# Antibody Fv design against a lichenan-specific PTS enzyme IIB

The target is the bacterial phosphotransferase system (PTS) lichenan-specific enzyme IIB component.

Target sequence: MKILLVCAGGMSTSLVMKKIRAAFGEDEADWSVNADSVENLEQIIDDYDVVLLGPQIGYKKNQLLEMAKEKNKPLDVINSMDYGMGNGINILKQIKKMINK

Starting Fv, numbered sequentially along each chain: VH: QVHLVQSGAEVKKPGASVKVSCKASGYILAFSYFHWVRQAPGQRLEWMGWIIPFDGYARYSQKFQDRVTITRDTSASTAYMELSSLRSEDTAVYYCALLQHFSPDIPKVIWGQGTMVTVSS VL: DIVMTQSPDSLAVSLGERATINCKSSQNKKSSKLISKDLAWYQQKPGQPPKLLFYWVSTRASGVPDRFSGSGSGTDFTLTISSLQAEDVAVYYCHQDYLLLHTFGGGTKVEIK

Folding the sequences together gives this model.
Amino acid sequence: MKILLVCAGGMSTSLVMKKIRAAFGEDEADWSVNADSVENLEQIIDDYDVVLLGPQIGYKKNQLLEMAKEKNKPLDVINSMDYGMGNGINILKQIKKMINK
Amino acid sequence: QVHLVQSGAEVKKPGASVKVSCKASGYILAFSYFHWVRQAPGQRLEWMGWIIPFDGYARYSQKFQDRVTITRDTSASTAYMELSSLRSEDTAVYYCALLQHFSPDIPKVIWGQGTMVTVSS
Amino acid sequence: DIVMTQSPDSLAVSLGERATINCKSSQNKKSSKLISKDLAWYQQKPGQPPKLLFYWVSTRASGVPDRFSGSGSGTDFTLTISSLQAEDVAVYYCHQDYLLLHTFGGGTKVEIK
Repeated sequence: MKILLVCAGGMSTSLVMKKIRAAFGEDEADWSVNADSVENLEQIIDDYDVVLLGPQIGYKKNQLLEMAKEKNKPLDVINSMDYGMGNGINILKQIKKMINK
Repeated sequence: QVHLVQSGAEVKKPGASVKVSCKASGYILAFSYFHWVRQAPGQRLEWMGWIIPFDGYARYSQKFQDRVTITRDTSASTAYMELSSLRSEDTAVYYCALLQHFSPDIPKVIWGQGTMVTVSS
Repeated sequence: DIVMTQSPDSLAVSLGERATINCKSSQNKKSSKLISKDLAWYQQKPGQPPKLLFYWVSTRASGVPDRFSGSGSGTDFTLTISSLQAEDVAVYYCHQDYLLLHTFGGGTKVEIK
């Protein structure tokens, strides 16, 4: 499972990415999490299985979801409280719901 | 219920800097964008940049990136825009704004009252 | 940065007549529909900050009269006032959020003929 986090370009996404990786257990041993900016998304989305938007770009969800649906990629916005607190465990639960774990 | 109140008018000489403040009264989401937009007399609106209060990450238009700095003070619910190396063509009204018009849940746009900055010798 | 080109620069229209304002984005190479959805329209009256009229091309902001309509796709967008009223005298700006970079058009001044 290859996970893409999409951000506005700030450093807060790197922290959240580390927290998600730290929540990985044996079931996620071959999973990966990468972050990139929204400006690269259309070019790179095919390399990933699931897309998560940082809450700071959540206002673009409807546009980005339209593209993600055309490419059969699940896309949603990270829960803003979990993002702000760096709750990697809850964000991983959200990811598993998106892919029907 | 959110209001943006900007600092008062300023008169500056060429070569100086100006720092305009924008205080939010009411609740501001940590992941909102504080934008700065200026308008010279009789001219178009020009986007200068934005800052995200949550982590202080800012981005600037290419035109202004060498002279503008946008900062925030989360404890004071205040954003700042500083423009350096002022020239007469920098004479304008400077607005701060929350441009949430693209939010699927809350398409709300809020502008400050504007701050007139006059640059003259 | 993207350039937003409005036409005309000014427009004189009789009360009750149609006013048509055009906006063109320099972002013309994208096959993606994402860019066309990031277009907004603002109304600005003298001494006031801008007021949002439309976002996502054609979605009406709260309190905007039905005589206003927004349309367009790709790089070409239109704001129409079907029957001009006296309170519609203003400068109108298009605006695009392209990949978190923002650009306003040059504005169109609408006056009563």

All structures and binding effects here are computed predictions that experiments would have to confirm.

## Heavy-chain F31->I / light-chain D97->Y

With F31->I / D97->Y, predicted binding is much weaker than for the starting design, the initial reference. Heavy-chain F31 originally rests against target P55, Q56, S80 and Y83, while light-chain D97 hydrogen-bonds to target Y59 and forms a salt bridge with K60. The mutant cannot be placed reliably, and either mutation could be responsible.

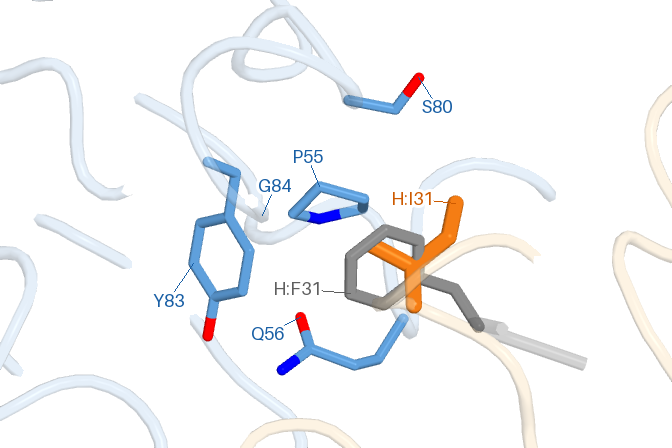
Heavy-chain F31->I, with the old side chain gray, the new one orange, and target P55, Q56, S80, Y83 and G84 blue. The close-ups each come from a single predicted structure, whose polar contacts are dashed; the description keeps to bonds found in a majority of the models.

## Heavy-chain W50->L

W50->L is predicted to impair binding severely, leaving no dependable binding mode. The tryptophan only grazes target A8, so direct contact explains little. Its ring may instead support neighboring binder residues.

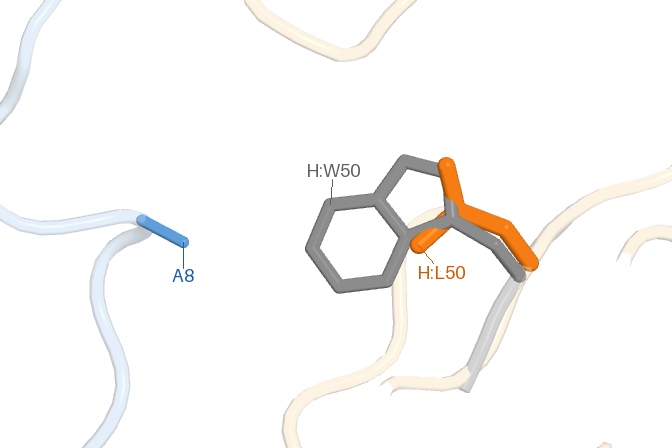
Heavy-chain W50->L near target A8, with the mutant superimposed on the reference pose.

## Heavy-chain F54->L / D55->I

The modelled interaction gets much weaker with F54->L / D55->I. In the reference, heavy-chain F54 lies against target S12, Y83 and G84, and heavy-chain D55 hydrogen-bonds to that serine. Losing the ring or the hydrogen-bond acceptor could matter, but the mutant's placement is too uncertain to tell.

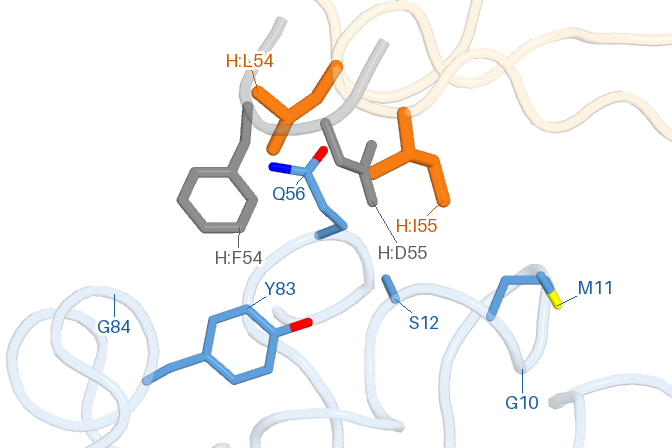
Heavy-chain F54->L / D55->I beside target S12, Q56, Y83 and G84.

## Heavy-chain S103->G / light-chain S31->K

Predicted binding is stronger with S103->G / S31->K, and this mutant becomes the reference. Neither serine engages the target consistently, nor does the new lysine, and the glycine only brushes target G58 and Y59. However, heavy-chain H101 now meets those same residues, and heavy-chain P107 reaches target Y59. Glycine may let CDR-H3 settle closer, although its effect is not isolated.

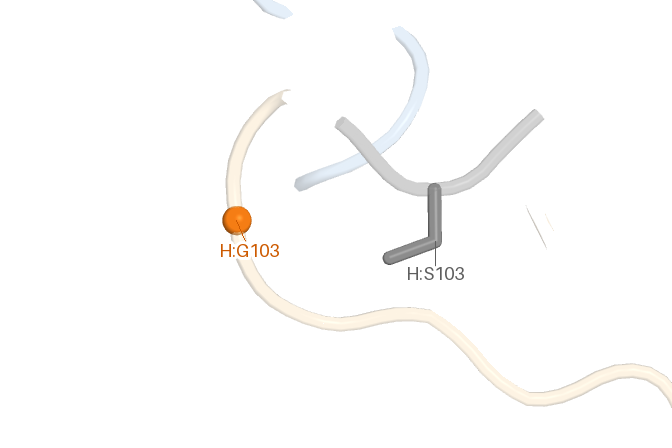
Heavy-chain S103->G, with the earlier binder superimposed on the mutant pose.

## Heavy-chain F54->Y / light-chain Y55->A

With F54->Y / Y55->A, the modelled interface deteriorates sharply. Heavy-chain Y54 hydrogen-bonds to the target G84 backbone but gives up packing against Y83. Light-chain A55 loses a glancing contact with target Y59, while heavy-chain Y33 and H101 disengage from target Y59 and G58, respectively. The new bond apparently cannot offset the lost packing.

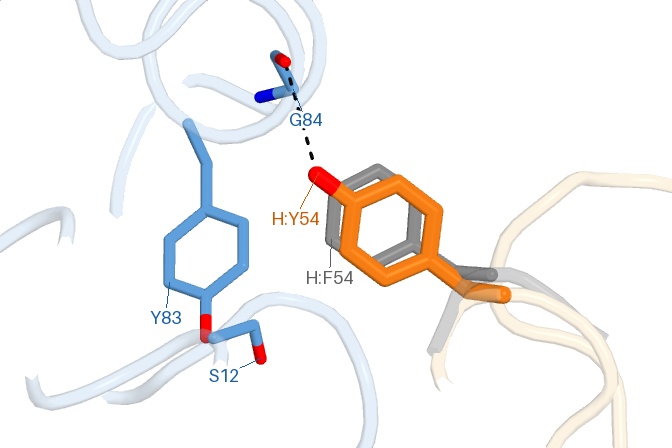
Heavy-chain F54->Y with target S12, Y83 and G84.

## Heavy-chain P53->V / P107->I

P53->V / P107->I is predicted to improve binding, and both mutations are carried forward. Heavy-chain position 53 stays off the target, while isoleucine takes over proline's contact with target Y59. Heavy-chain D105 gains a hydrogen bond to target N62, and heavy-chain H101 leaves target G58. Replacing the prolines may relax the loops, but the contributions cannot be separated.

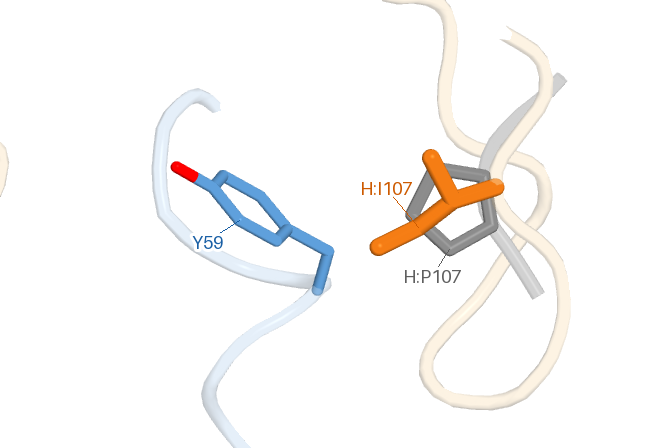
Heavy-chain P107->I beside target Y59.

## Heavy-chain D55->Y / G103->N

For D55->Y / G103->N, predicted binding is far weaker. Heavy-chain position 55 switches its hydrogen bond from target S12 to Q56, and heavy-chain F54 loses target Y83 and G84. The asparagine makes no lasting contact. Contacts also rearrange around target Y59 and K60, where some gains seem insufficient to compensate.

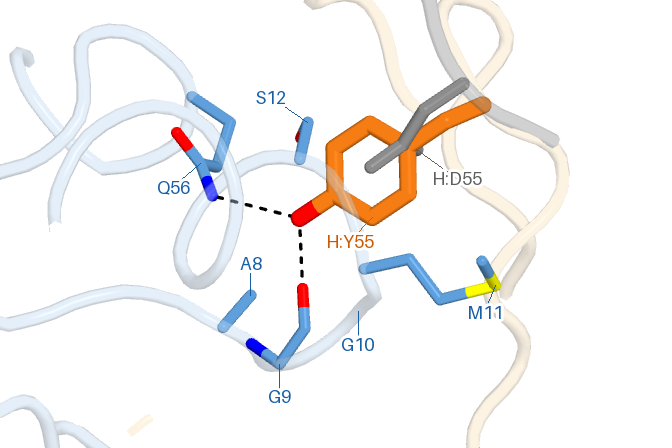
Heavy-chain D55->Y with target A8 through S12 and Q56.

## Heavy-chain L99->F

The modelled interaction gets stronger with L99->F alone, giving a new reference. Leucine has no persistent target contact, whereas phenylalanine reaches target Y59. Heavy-chain H101 and light-chain W56 gain hydrogen bonds to the target backbone at Q56 and Y59, respectively, although heavy-chain D105 releases target N62. The larger ring probably fills space beside the target tyrosine.

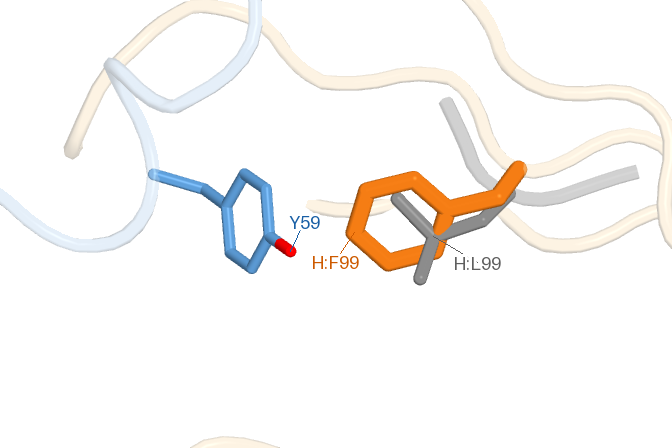
Heavy-chain L99->F beside target Y59.

## Heavy-chain R59->T / light-chain L34->A

R59->T / L34->A makes predicted binding much weaker. Threonine loses the arginine's faint contact with target E39. Light-chain L34 sits against target L64 and hydrogen-bonds through its backbone to target E42, whereas alanine merely skims Q63 and M67. Light-chain W56 also loses its bond to target Y59. The leucine may anchor CDR-L1, though it is not tested alone.

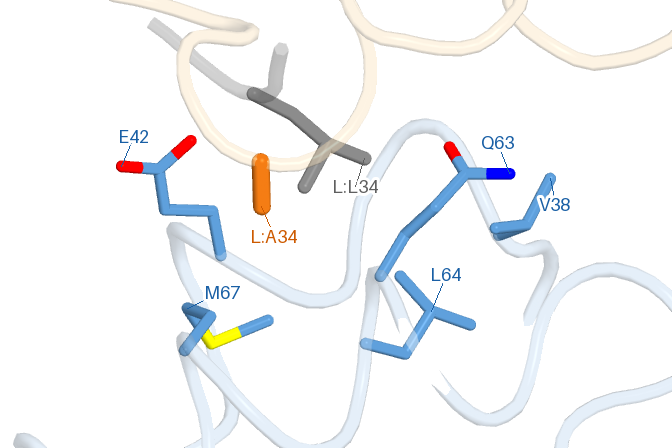
Light-chain L34->A among target E42, Q63, L64 and M67.

## Heavy-chain W50->Y

W50->Y leaves predicted binding about the same and is not adopted. The marginal contact with target A8 disappears at little cost. Since tyrosine is tolerated where leucine was not, aromatic bulk probably matters more than that contact.

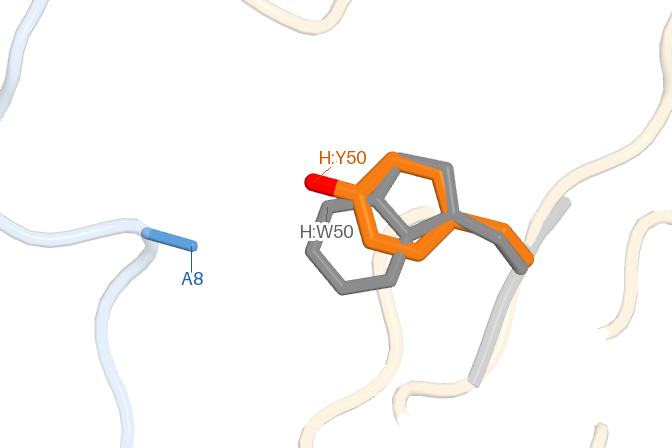
Heavy-chain W50->Y near target A8.

## Heavy-chain F54->M / light-chain K37->T

The modelled interface deteriorates with F54->M / K37->T. Methionine keeps target Y83 but loses S12 and G84, and heavy-chain D55 no longer packs against the serine. Threonine hydrogen-bonds to target Q63, as the lysine backbone did, but cannot replace the salt bridge to target E66. Losses on either chain could explain the decline.

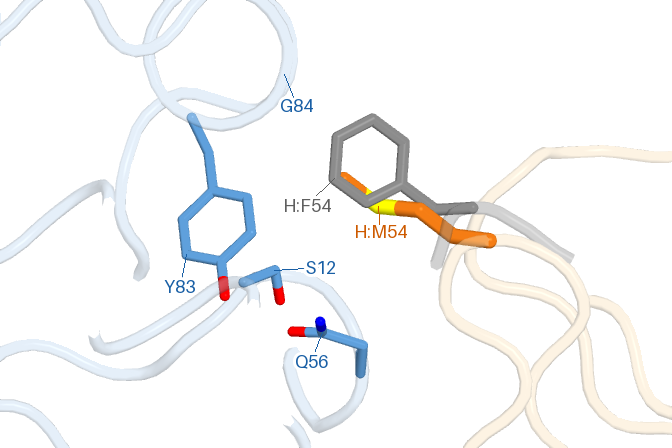
Heavy-chain F54->M with target S12, Q56, Y83 and G84.

## Heavy-chain F31->Y

With F31->Y, predicted binding is essentially unchanged, so the reference stands. Tyrosine preserves the packing against target P55, Q56, S80 and Y83 and adds hydrogen bonds to the S80 and G84 backbone. These may only repay the cost of taking its hydroxyl out of water.

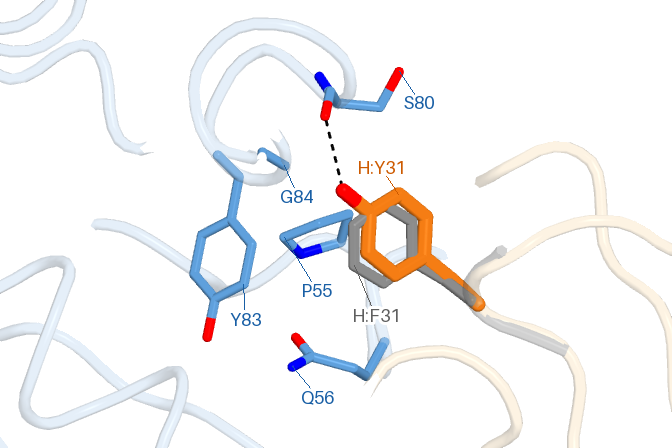
Heavy-chain F31->Y among target P55, Q56, S80, Y83 and G84.

## Heavy-chain Y33->H / F99->M

Y33->H / F99->M is predicted to impair binding greatly. Both new residues still touch target Y59, and histidine keeps the bond to the target Q56 backbone but loses the packing there. Heavy-chain H101 and light-chain W56 lose their bonds to the target backbone. Despite new polar contacts with target N62 and E66's neighbor along the helix, E70, the smaller side chains seem to support the interface less well.

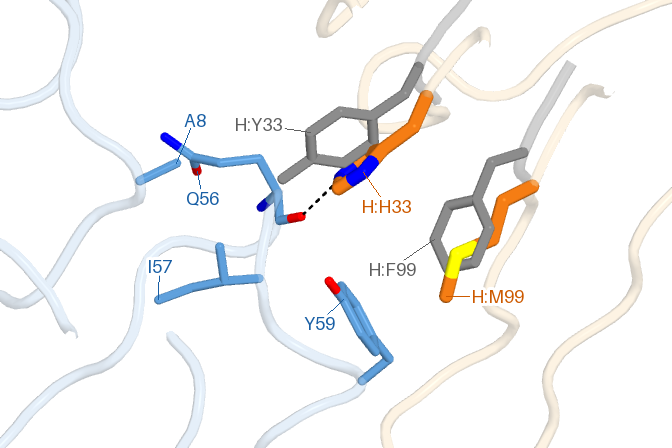
Heavy-chain Y33->H / F99->M with target A8, Q56, I57 and Y59.

## Heavy-chain I107->L / light-chain I35->N

After I107->L / I35->N, the modelled interaction gets far weaker. Light-chain position 35 grazes target Q63 with either residue. Heavy-chain L107 and F99 both lose target Y59, heavy-chain H101 loses its bond to target Q56, and heavy-chain P104 leaves target K61. This suggests a displaced CDR-H3, which either mutation might cause.

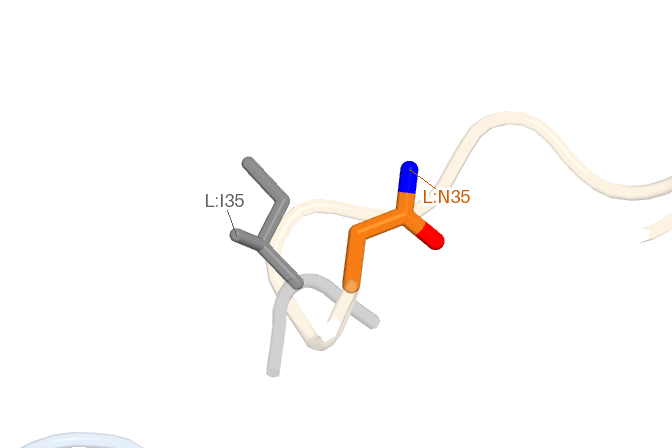
Light-chain I35->N, with no target residue near enough to show.

## Light-chain K33->R

K33->R has little effect on predicted binding and is not kept. The lysine's backbone hydrogen bond to target E42 gives way to an arginine salt bridge with target E70, apparently an even trade.

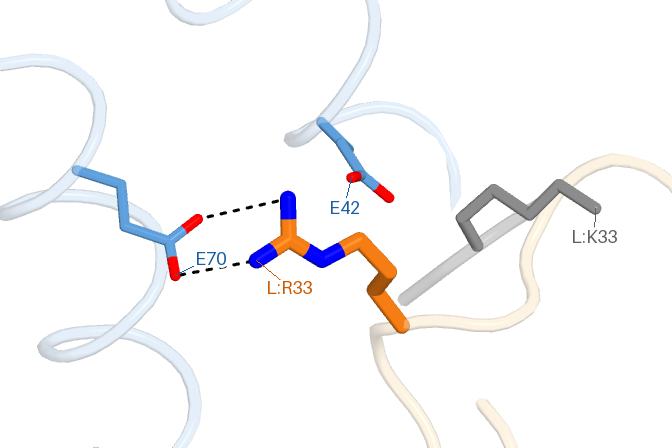
Light-chain K33->R with target E42 and E70.

## Light-chain S32->Y

The modelled interaction holds roughly steady with S32->Y, and the reference keeps serine. Its hydrogen bond to target E42 dwindles to a light touch in the mutant, suggesting that the bond is dispensable.

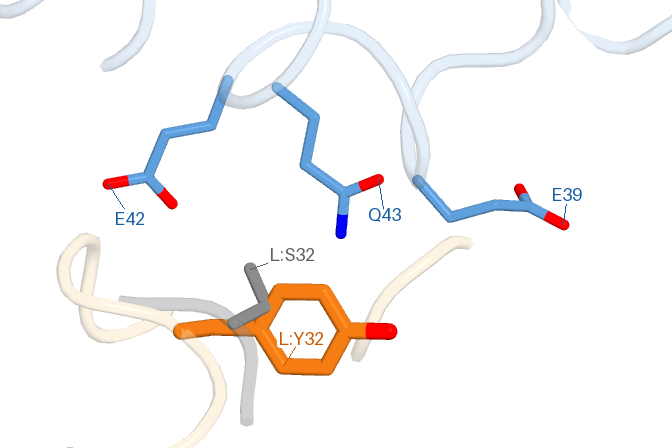
Light-chain S32->Y near target E39, E42 and Q43.

## Light-chain L99->F

For light-chain L99->F, predicted binding is comparable, and leucine stays. Either side chain lies against target V38 and E39, so the added bulk appears to find nothing new to contact.

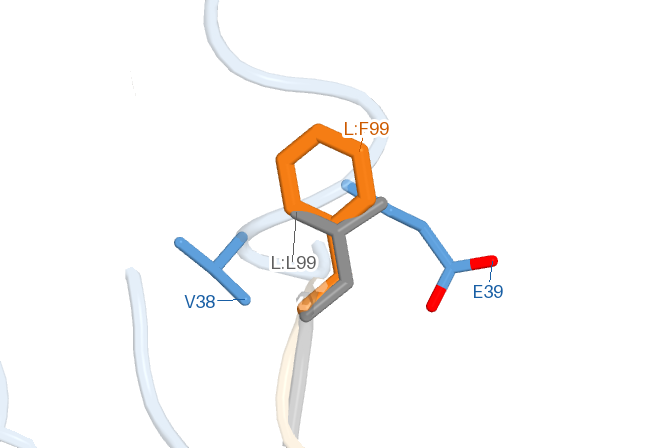
Light-chain L99->F beside target V38 and E39.

## Light-chain L100->H

With L100->H, the modelled interface deteriorates markedly. Leucine nestles among target A8, V38, I57 and K60, whereas histidine retains only V38. Target Y59 also loses its packing with heavy-chain I107 and its bond to light-chain W56. A polar ring probably fits poorly in this largely nonpolar patch.

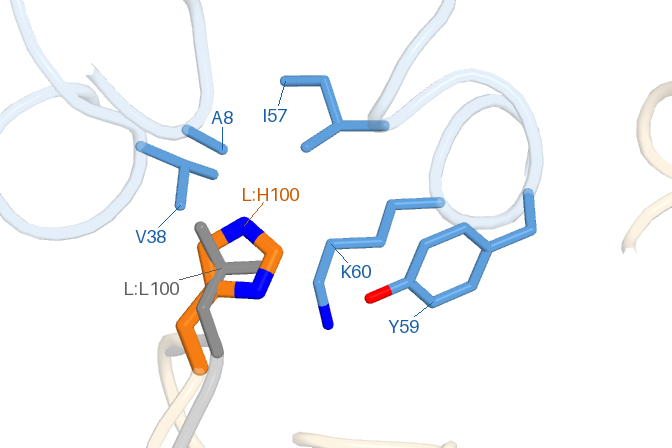
Light-chain L100->H among target A8, V38, I57, Y59 and K60.

## Heavy-chain P53->V / L99->F / S103->G / P107->I / light-chain S31->K

The best design overall carries these mutations, and its predicted binding is much stronger than that of the starting design, with a confidently modelled interface.

Final sequence: VH: QVHLVQSGAEVKKPGASVKVSCKASGYILAFSYFHWVRQAPGQRLEWMGWIIVFDGYARYSQKFQDRVTITRDTSASTAYMELSSLRSEDTAVYYCALFQHFGPDIIKVIWGQGTMVTVSS VL: DIVMTQSPDSLAVSLGERATINCKSSQNKKKSKLISKDLAWYQQKPGQPPKLLFYWVSTRASGVPDRFSGSGSGTDFTLTISSLQAEDVAVYYCHQDYLLLHTFGGGTKVEIK

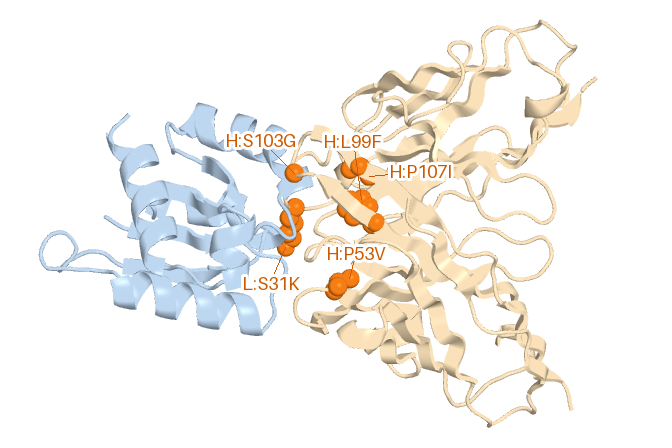
The final complex, with the target pale blue, the binder pale orange and the mutated side chains as orange spheres.

The predictions favor a binder that surrounds target Y59 with aromatic and nonpolar side chains, including heavy-chain Y33, F99 and I107. Heavy-chain Y33 and H101 and light-chain W56 supply hydrogen bonds to the target backbone at Q56 and Y59. Of the retained mutations, only heavy-chain L99->F shows a benefit in isolation.

Around this center, the models favor aromatic rings at heavy-chain positions 31 and 50 and leucine at light-chain position 100. Paired mutants suggest, less firmly, keeping heavy-chain F54 and D55 beside target S12, flexible glycine at heavy-chain position 103, and light-chain L34 against target L64. The same caution applies to the charge pairs, light-chain D97 with target K60 and light-chain K37 with target E66.

The predictions argue against shrinking the central aromatics, placing a polar ring at light-chain position 100, or trading packing for a hydrogen bond. Light-chain positions 32, 33 and 99 tolerate the substitutions tried, but with no predicted gain.